Designing a minibinder against an SRPBCC family protein

This site on an SRPBCC family protein from Methanosarcinales poses a mixed chemical problem. An exposed strand edge offers backbone hydrogen bonds, the neighbouring helices offer hydrophobic patches, and the sheet face has acidic and basic side chains close together. A binder has to cover the greasy parts without leaving buried polar groups unpaired.

Target sequence: MITSKIKFTVKASVEVVWAYLEDVRNYACTIPGCVSCKPTGYDTHHWLFDFRVGPFVKRMEIRGKTIELDPPHYGKWIGHSDDAIVSGETTIKSLENGNTGVMYTMEIEPESIILKCLTPLIKEKMVKDLKQYARNVKNHLE

Starting binder, 78 residues: MSPLERWAAENGIDINADITTTIYLDDEDDPEYDELDREARAHEARSNGGTPRTLEDDRQLMRELKNDDDREHGRPPQ

The binder's first helix leans on the target around I113 and C117, its single strand pairs with target M1 through K7, and its second and third helices lie across the sheet. All structures and binding effects here are computed, not measured, and may be mistaken. Each step is made from and compared with the best design so far, called the parent.

The first step, I13L with T20N, leaves predicted binding about the same. In the loop after the first helix, leucine keeps isoleucine's contact with target P120 and adds C117, while binder A8 loses C117. On the strand, asparagine only grazes target T3, where threonine rested. Contacts seem to be traded with little net gain, and the starting design stays the parent.

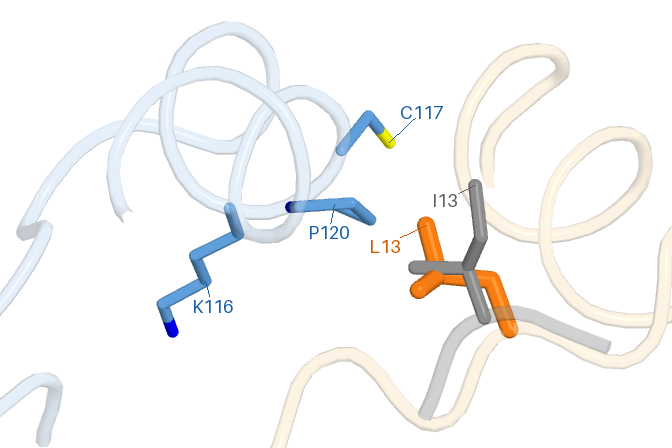
I13L beside target K116, C117 and P120, with the old side chain gray, the new one orange and target residues blue. Each close-up shows one of several predicted models, with close polar atoms joined by dashes; the text goes by what most predictions agree on, which may be fewer bonds.

T20Q with L36W also ranks about level and is not kept. Binder L36, on the second helix, sits against target T91, I92, K93 and G101 through M103. Tryptophan loses T91 and I92 but holds the rest, so its extra bulk covers no new residues. Glutamine at binder position 20 hardly reaches target T3.

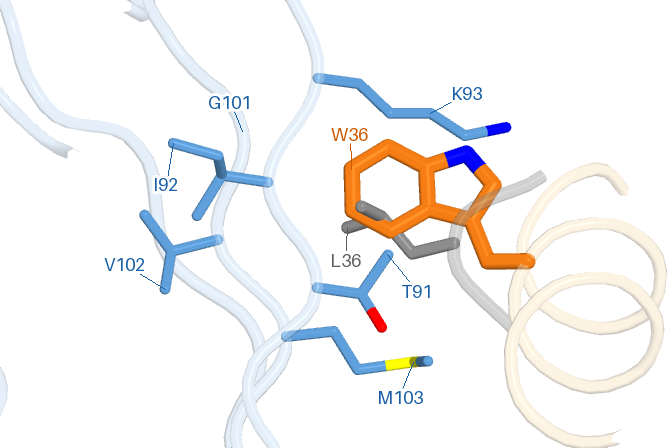
L36W against target T91 to K93 and G101 to M103.

E39Q with D58E improves predicted binding. On the second helix, E39 only brushed target T91, whereas glutamine rests against it and hydrogen bonds to the I92 backbone. An amide can donate a hydrogen bond, which a carboxylate cannot. On the third helix, the longer E58 exchanges contact with target I78 for a salt bridge to K76, though it also approaches the like charge of E107. Binder R53 gains a salt bridge to target E68. Either change could be responsible, and both enter the parent.

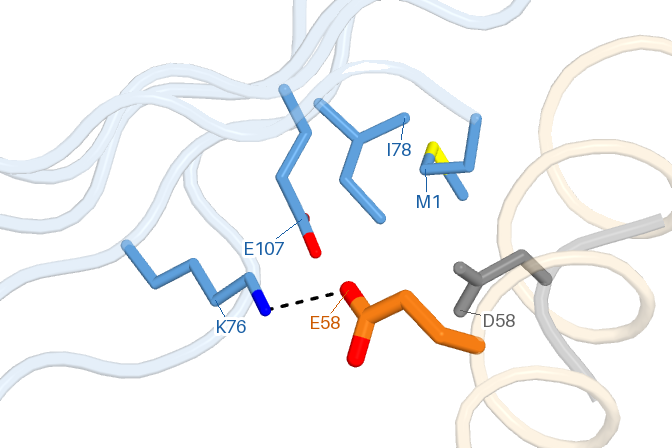
D58E near target K76, I78 and E107, with the old binder superimposed on the new pose.

Y33I with E58Q makes no clear difference to the ranking. On the second helix, Y33 touches target K7 and F8 and hydrogen bonds to T9; isoleucine instead makes nonpolar contact with K7, T9 and L95. Binder Q58 hydrogen bonds to target K76 and E107, so relief from repulsion may offset the lost salt bridge. Neither change is kept.

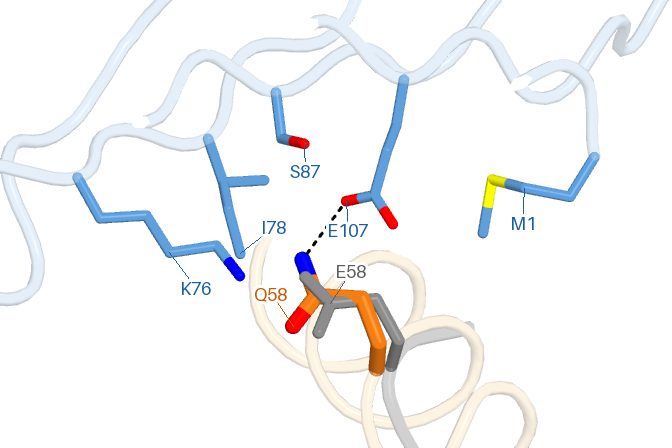
E58Q among target K76, I78, S87 and E107.

L36N with H43F ranks worse, so the parent stands. Asparagine finds hydrogen bonds to the backbone of target T91 and G101, but puts a polar amide where leucine supplied a hydrophobic surface. Further along the second helix, phenylalanine keeps histidine's contacts with target D70 and Y74 and adds target H73. The cost of stripping water from asparagine is a plausible cause, although the changes are not separated.

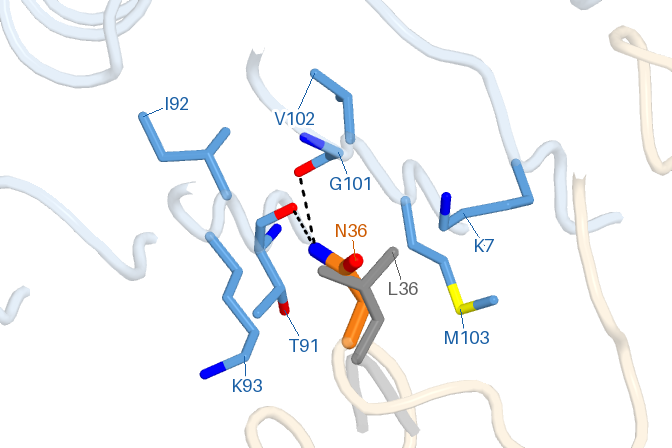
L36N beside target K7, T91, K93, G101 and M103.

With Y33I and T51R, predicted binding is essentially unchanged, and both are dropped. Isoleucine again lies against target K7, T9 and L95. Binder position 51, in the loop between the second and third helices, has no lasting target contact as threonine or arginine, so the added charge finds no steady partner.

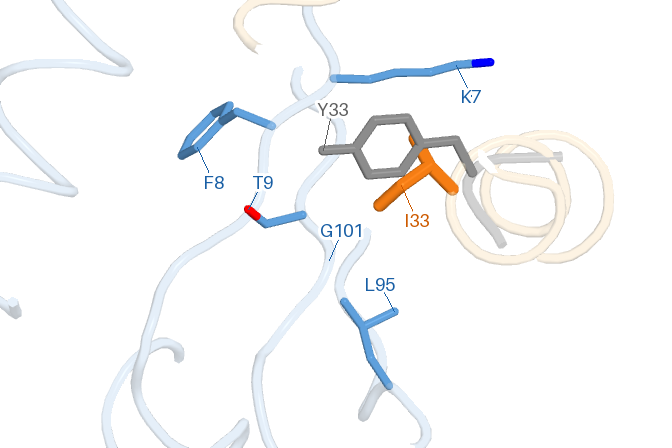
Y33I near target K7, F8, T9 and L95.

E5L with R75Q ranks alongside the parent and does not replace it. On the first helix, leucine keeps glutamate's contact with target I113 and adds C117. That looks like a sensible hydrophobic match, yet the pair brings no evident gain. Binder position 75, in the tail, makes no stable contact before or after.

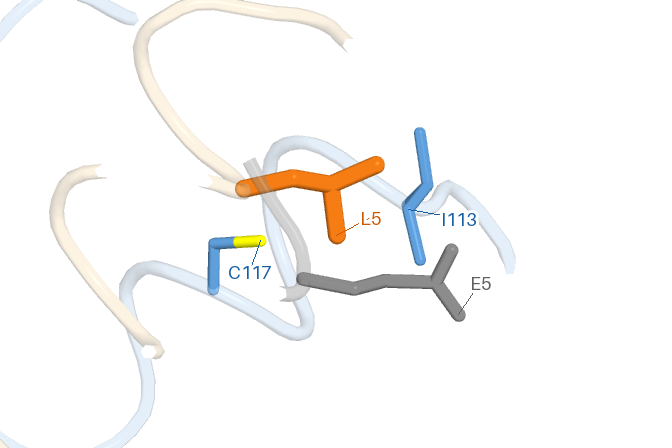
E5L next to target I113 and C117.

Y33I alone leaves the ranking about the same and is not carried forward. Tyrosine's hydrogen bonds to target T9 disappear, while binder Y24 gains a hydrogen bond and binder D34 a salt bridge to target K7. With the change isolated, the bonds to T9 appear replaceable, perhaps because these neighbours compensate.

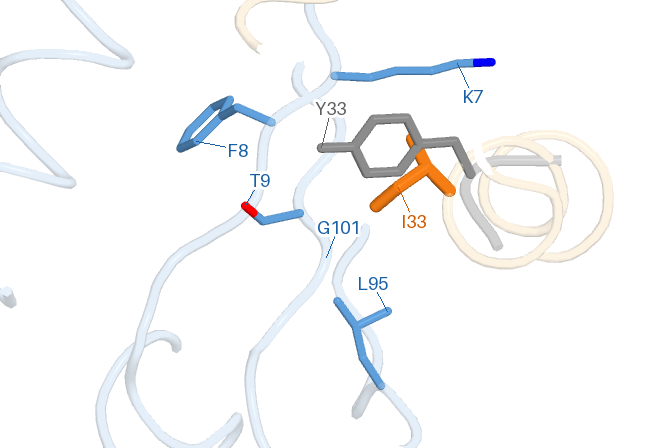
Y33I with target K7, F8, T9, L95 and G101.

Y24R with L55F has little effect on predicted binding, and the parent stays. On the strand, tyrosine lay along target K7, which the similarly charged arginine scarcely touches. On the third helix, phenylalanine meets target M1 just as leucine did, so the larger ring finds no additional partner.

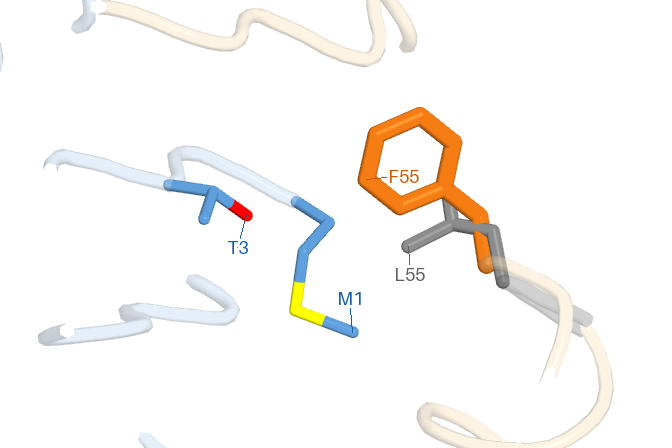
L55F beside target M1 and T3.

D37Y with D69L ranks far worse and is discarded. Binder D37, on the second helix, forms salt bridges with target K5 and K7; tyrosine loses them and retains only the M103 contact. On the third helix, leucine touches target K65 and H80 but cannot reproduce aspartate's hydrogen bond to H80. Removing acids from these basic surroundings probably explains the drop, though each one's share is unknown.

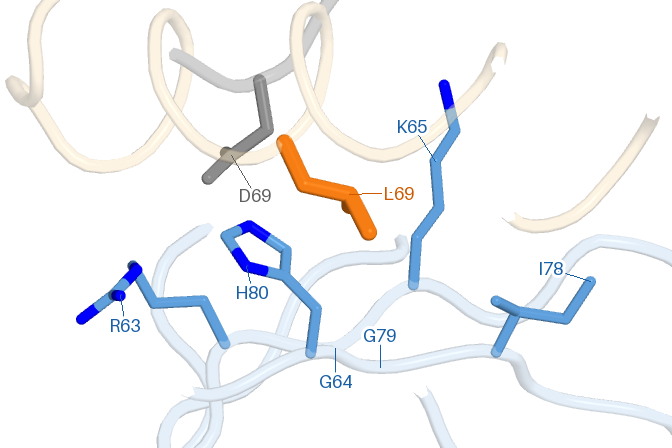
D69L near target R63, K65, I78 and H80.

After E32D, predicted binding is about the same, so the parent keeps E32. This residue, early in the second helix, forms a salt bridge with target K93 and touches L95 at either length. Aspartate loses the hydrogen bond to the backbone of target E96 but also withdraws from its negative charge, and these effects may cancel.

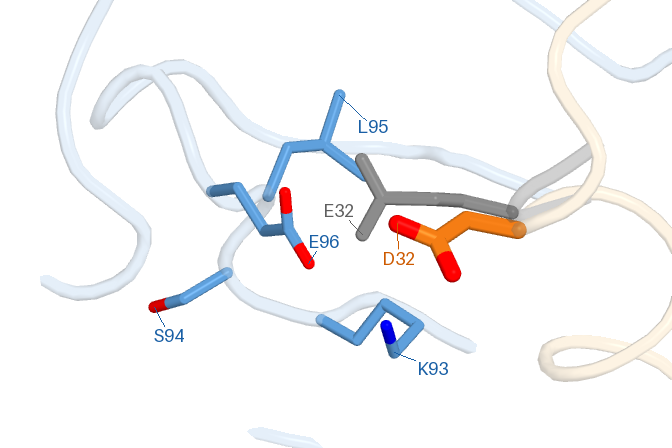
E32D alongside target K93 through E96.

A17V with I23R sharply reduces predicted binding and is not kept. Binder position 17, in the loop before the strand, only skims target M1 either way. Binder I23, however, points from the strand into a cluster of target I6, V127, L130 and K131. Arginine preserves the backbone pairing with K5 and K7, but loses I6 and L130 and brings positive charge near K131. Putting a charge into this hydrophobic site is the likelier cause.

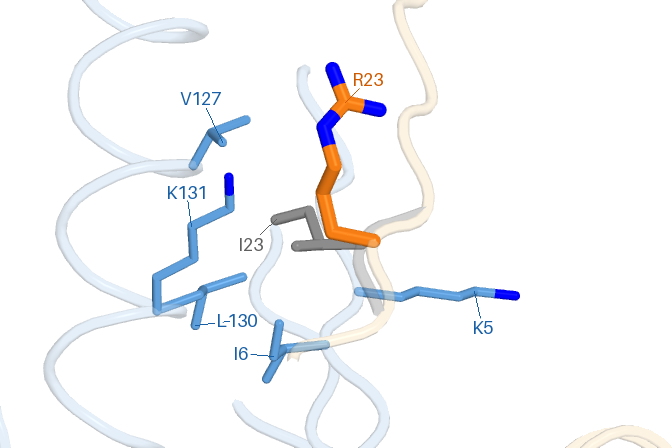
I23R among target K5, I6, V127, L130 and K131.

H43M ranks about even with the parent, which is retained. Methionine lies against target D70 and Y74 as histidine does, and other contacts hold steady. A flexible nonpolar chain apparently fills the space adequately while offering the aspartate nothing new.

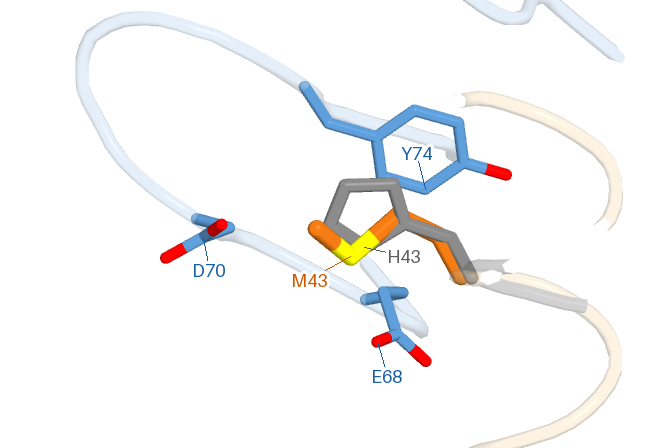
H43M near target E68, D70 and Y74.

H43Y with E44Q ranks better and becomes the parent. Tyrosine keeps the contacts with target D70 and Y74, reaches target H73, and hydrogen bonds to D70, a bond that neither phenylalanine nor methionine made. Next door on the second helix, E44 sat close to the negative target E89, and glutamine turns that repulsion into a hydrogen bond. Binder R46 also gains a salt bridge to target D70. Both changes offer donors to an acidic surface, which may explain the gain, but neither is tested alone.

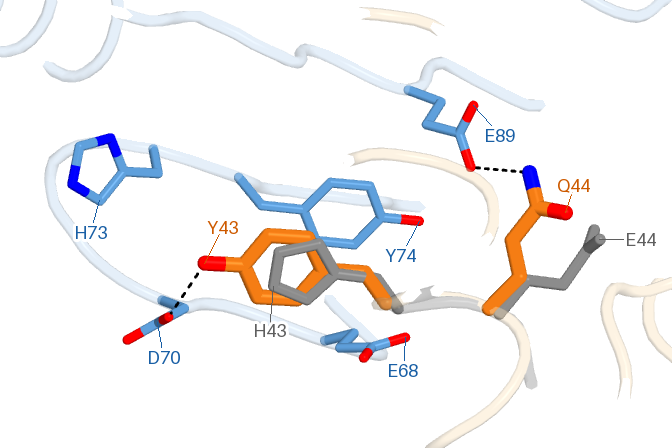
H43Y and E44Q facing target E68, D70, H73, Y74 and E89.

L65Y improves predicted binding and is carried forward. In the parent, this third-helix leucine touches only target I78. Tyrosine spreads across target G64, K65, I78, G79 and H80 and hydrogen bonds to the backbone of target R63. Here the credit belongs to a single change. Glycines leave a shallow, open patch on a sheet, which plausibly suits a flat ring with a polar tip.

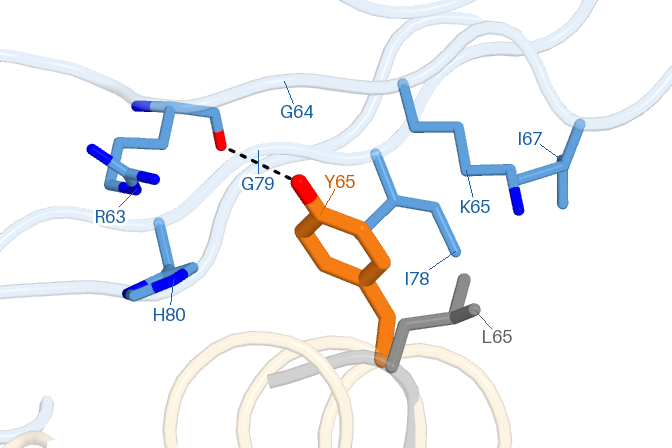
L65Y over target R63 to K65, I67, and I78 to H80.

R75M leaves predicted binding roughly unchanged and is set aside. In the current parent, the tail arginine lies near the like charge of target R63. Methionine has no persistent target contact, and binder D70 gains a salt bridge to that same arginine. These shifts look favorable, so the contacts do not explain the flat result.

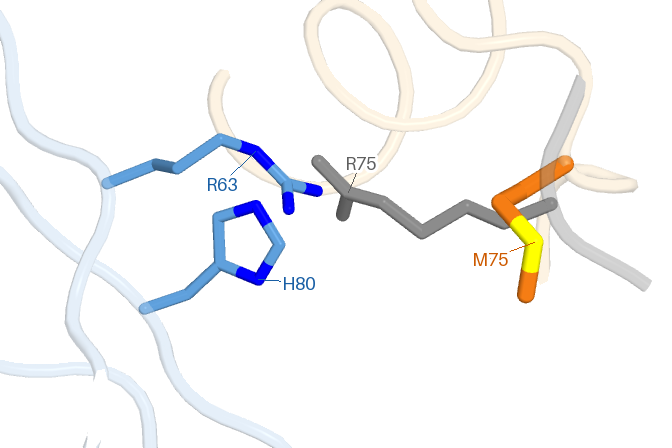
R75M with target R63 and H80.

Y33F ranks about the same, and tyrosine stays. Phenylalanine keeps the ring against target K7 and F8 and still touches T9, though without a hydrogen bond. As with isoleucine, this suggests that the hydroxyl contributes little here.

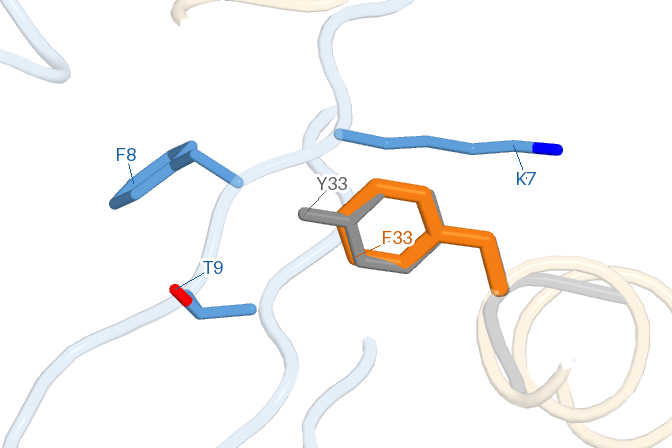
Y33F against target K7, F8 and T9.

With I15Q and R75A, predicted binding is reduced, and neither is kept. In the loop before the strand, glutamine touches target K116 and C117 as isoleucine did, but with a polar group replacing hydrocarbon. Alanine removes the tail's charge from near target R63. Since methionine did that without penalty, weaker hydrophobic contact at binder position 15 is the more probable explanation.

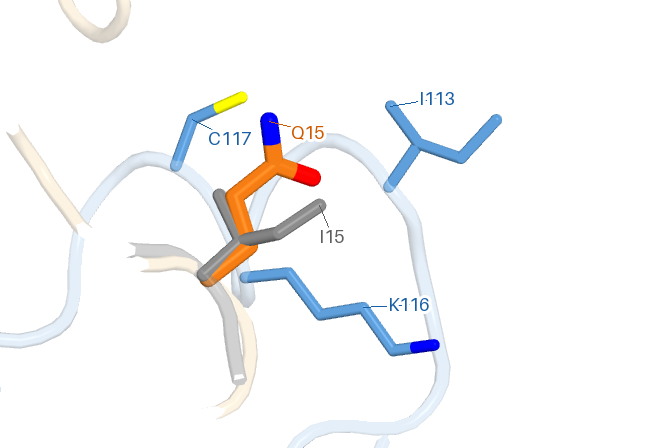
I15Q beside target I113, K116 and C117.

A40S produces no clear shift in ranking and is not adopted. Serine preserves this second-helix alanine's contact with target T91 and adds a hydrogen bond to E89. The new bond may only repay the cost of taking the hydroxyl out of water.

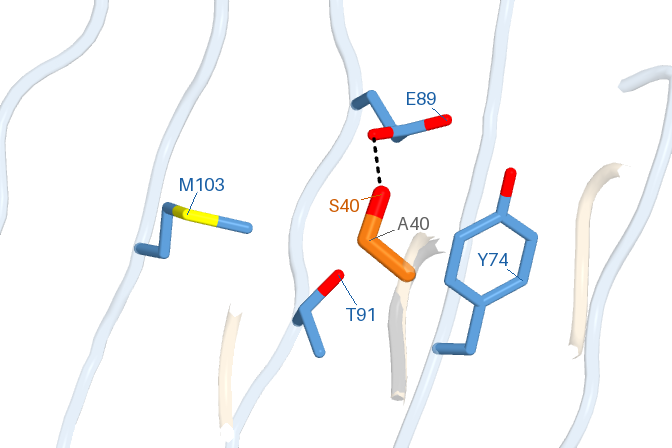
A40S near target Y74, E89, T91 and M103.

The best design overall carries E39Q, H43Y, E44Q, D58E and L65Y. It ranks far better than the starting binder, and its interface is predicted with confidence.

Final sequence: MSPLERWAAENGIDINADITTTIYLDDEDDPEYDELDRQARAYQARSNGGTPRTLEDERQLMREYKNDDDREHGRPPQ

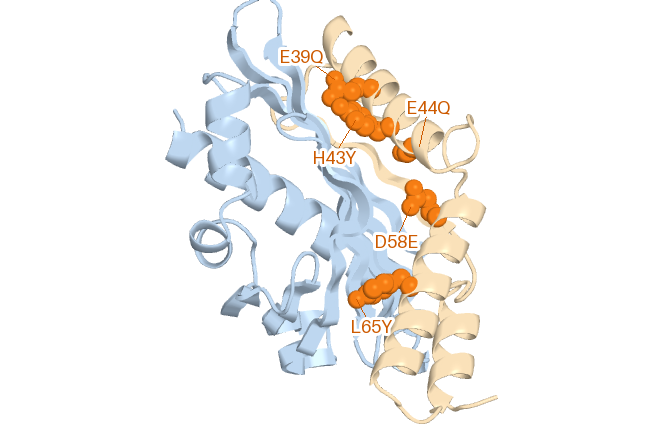
The final complex, with the target pale blue, the binder pale orange and side chains that differ from the start as orange spheres.

The predictions favor a binder that keeps its strand paired with target M1 through K7 and supports it with hydrophobic side chains: binder I23 between the target's strand and helix, I15 against target C117, and L36 beside target M103. They also favor acids at binder position 37, facing target K5 and K7, and position 69, facing target R63 and H80. These preferences are inferred from paired changes.

Across the sheet, the clearest preference is for tyrosine at binder position 65, over target G64 and G79. Neutral hydrogen bond donors appear to suit the second helix, with Q39, Y43 and Q44 meeting target I92, D70 and E89 respectively. Binder position 58 seems to want a polar side chain long enough to reach target K76. Positions 20, 24, 32, 33, 51, 55 and 75 on the binder tolerate some variation without predicted gain.

What the predictions argue against is charge at binder position 23, polar amides at 15 and 36, and replacing the acids at 37 and 69 together with larger, uncharged side chains.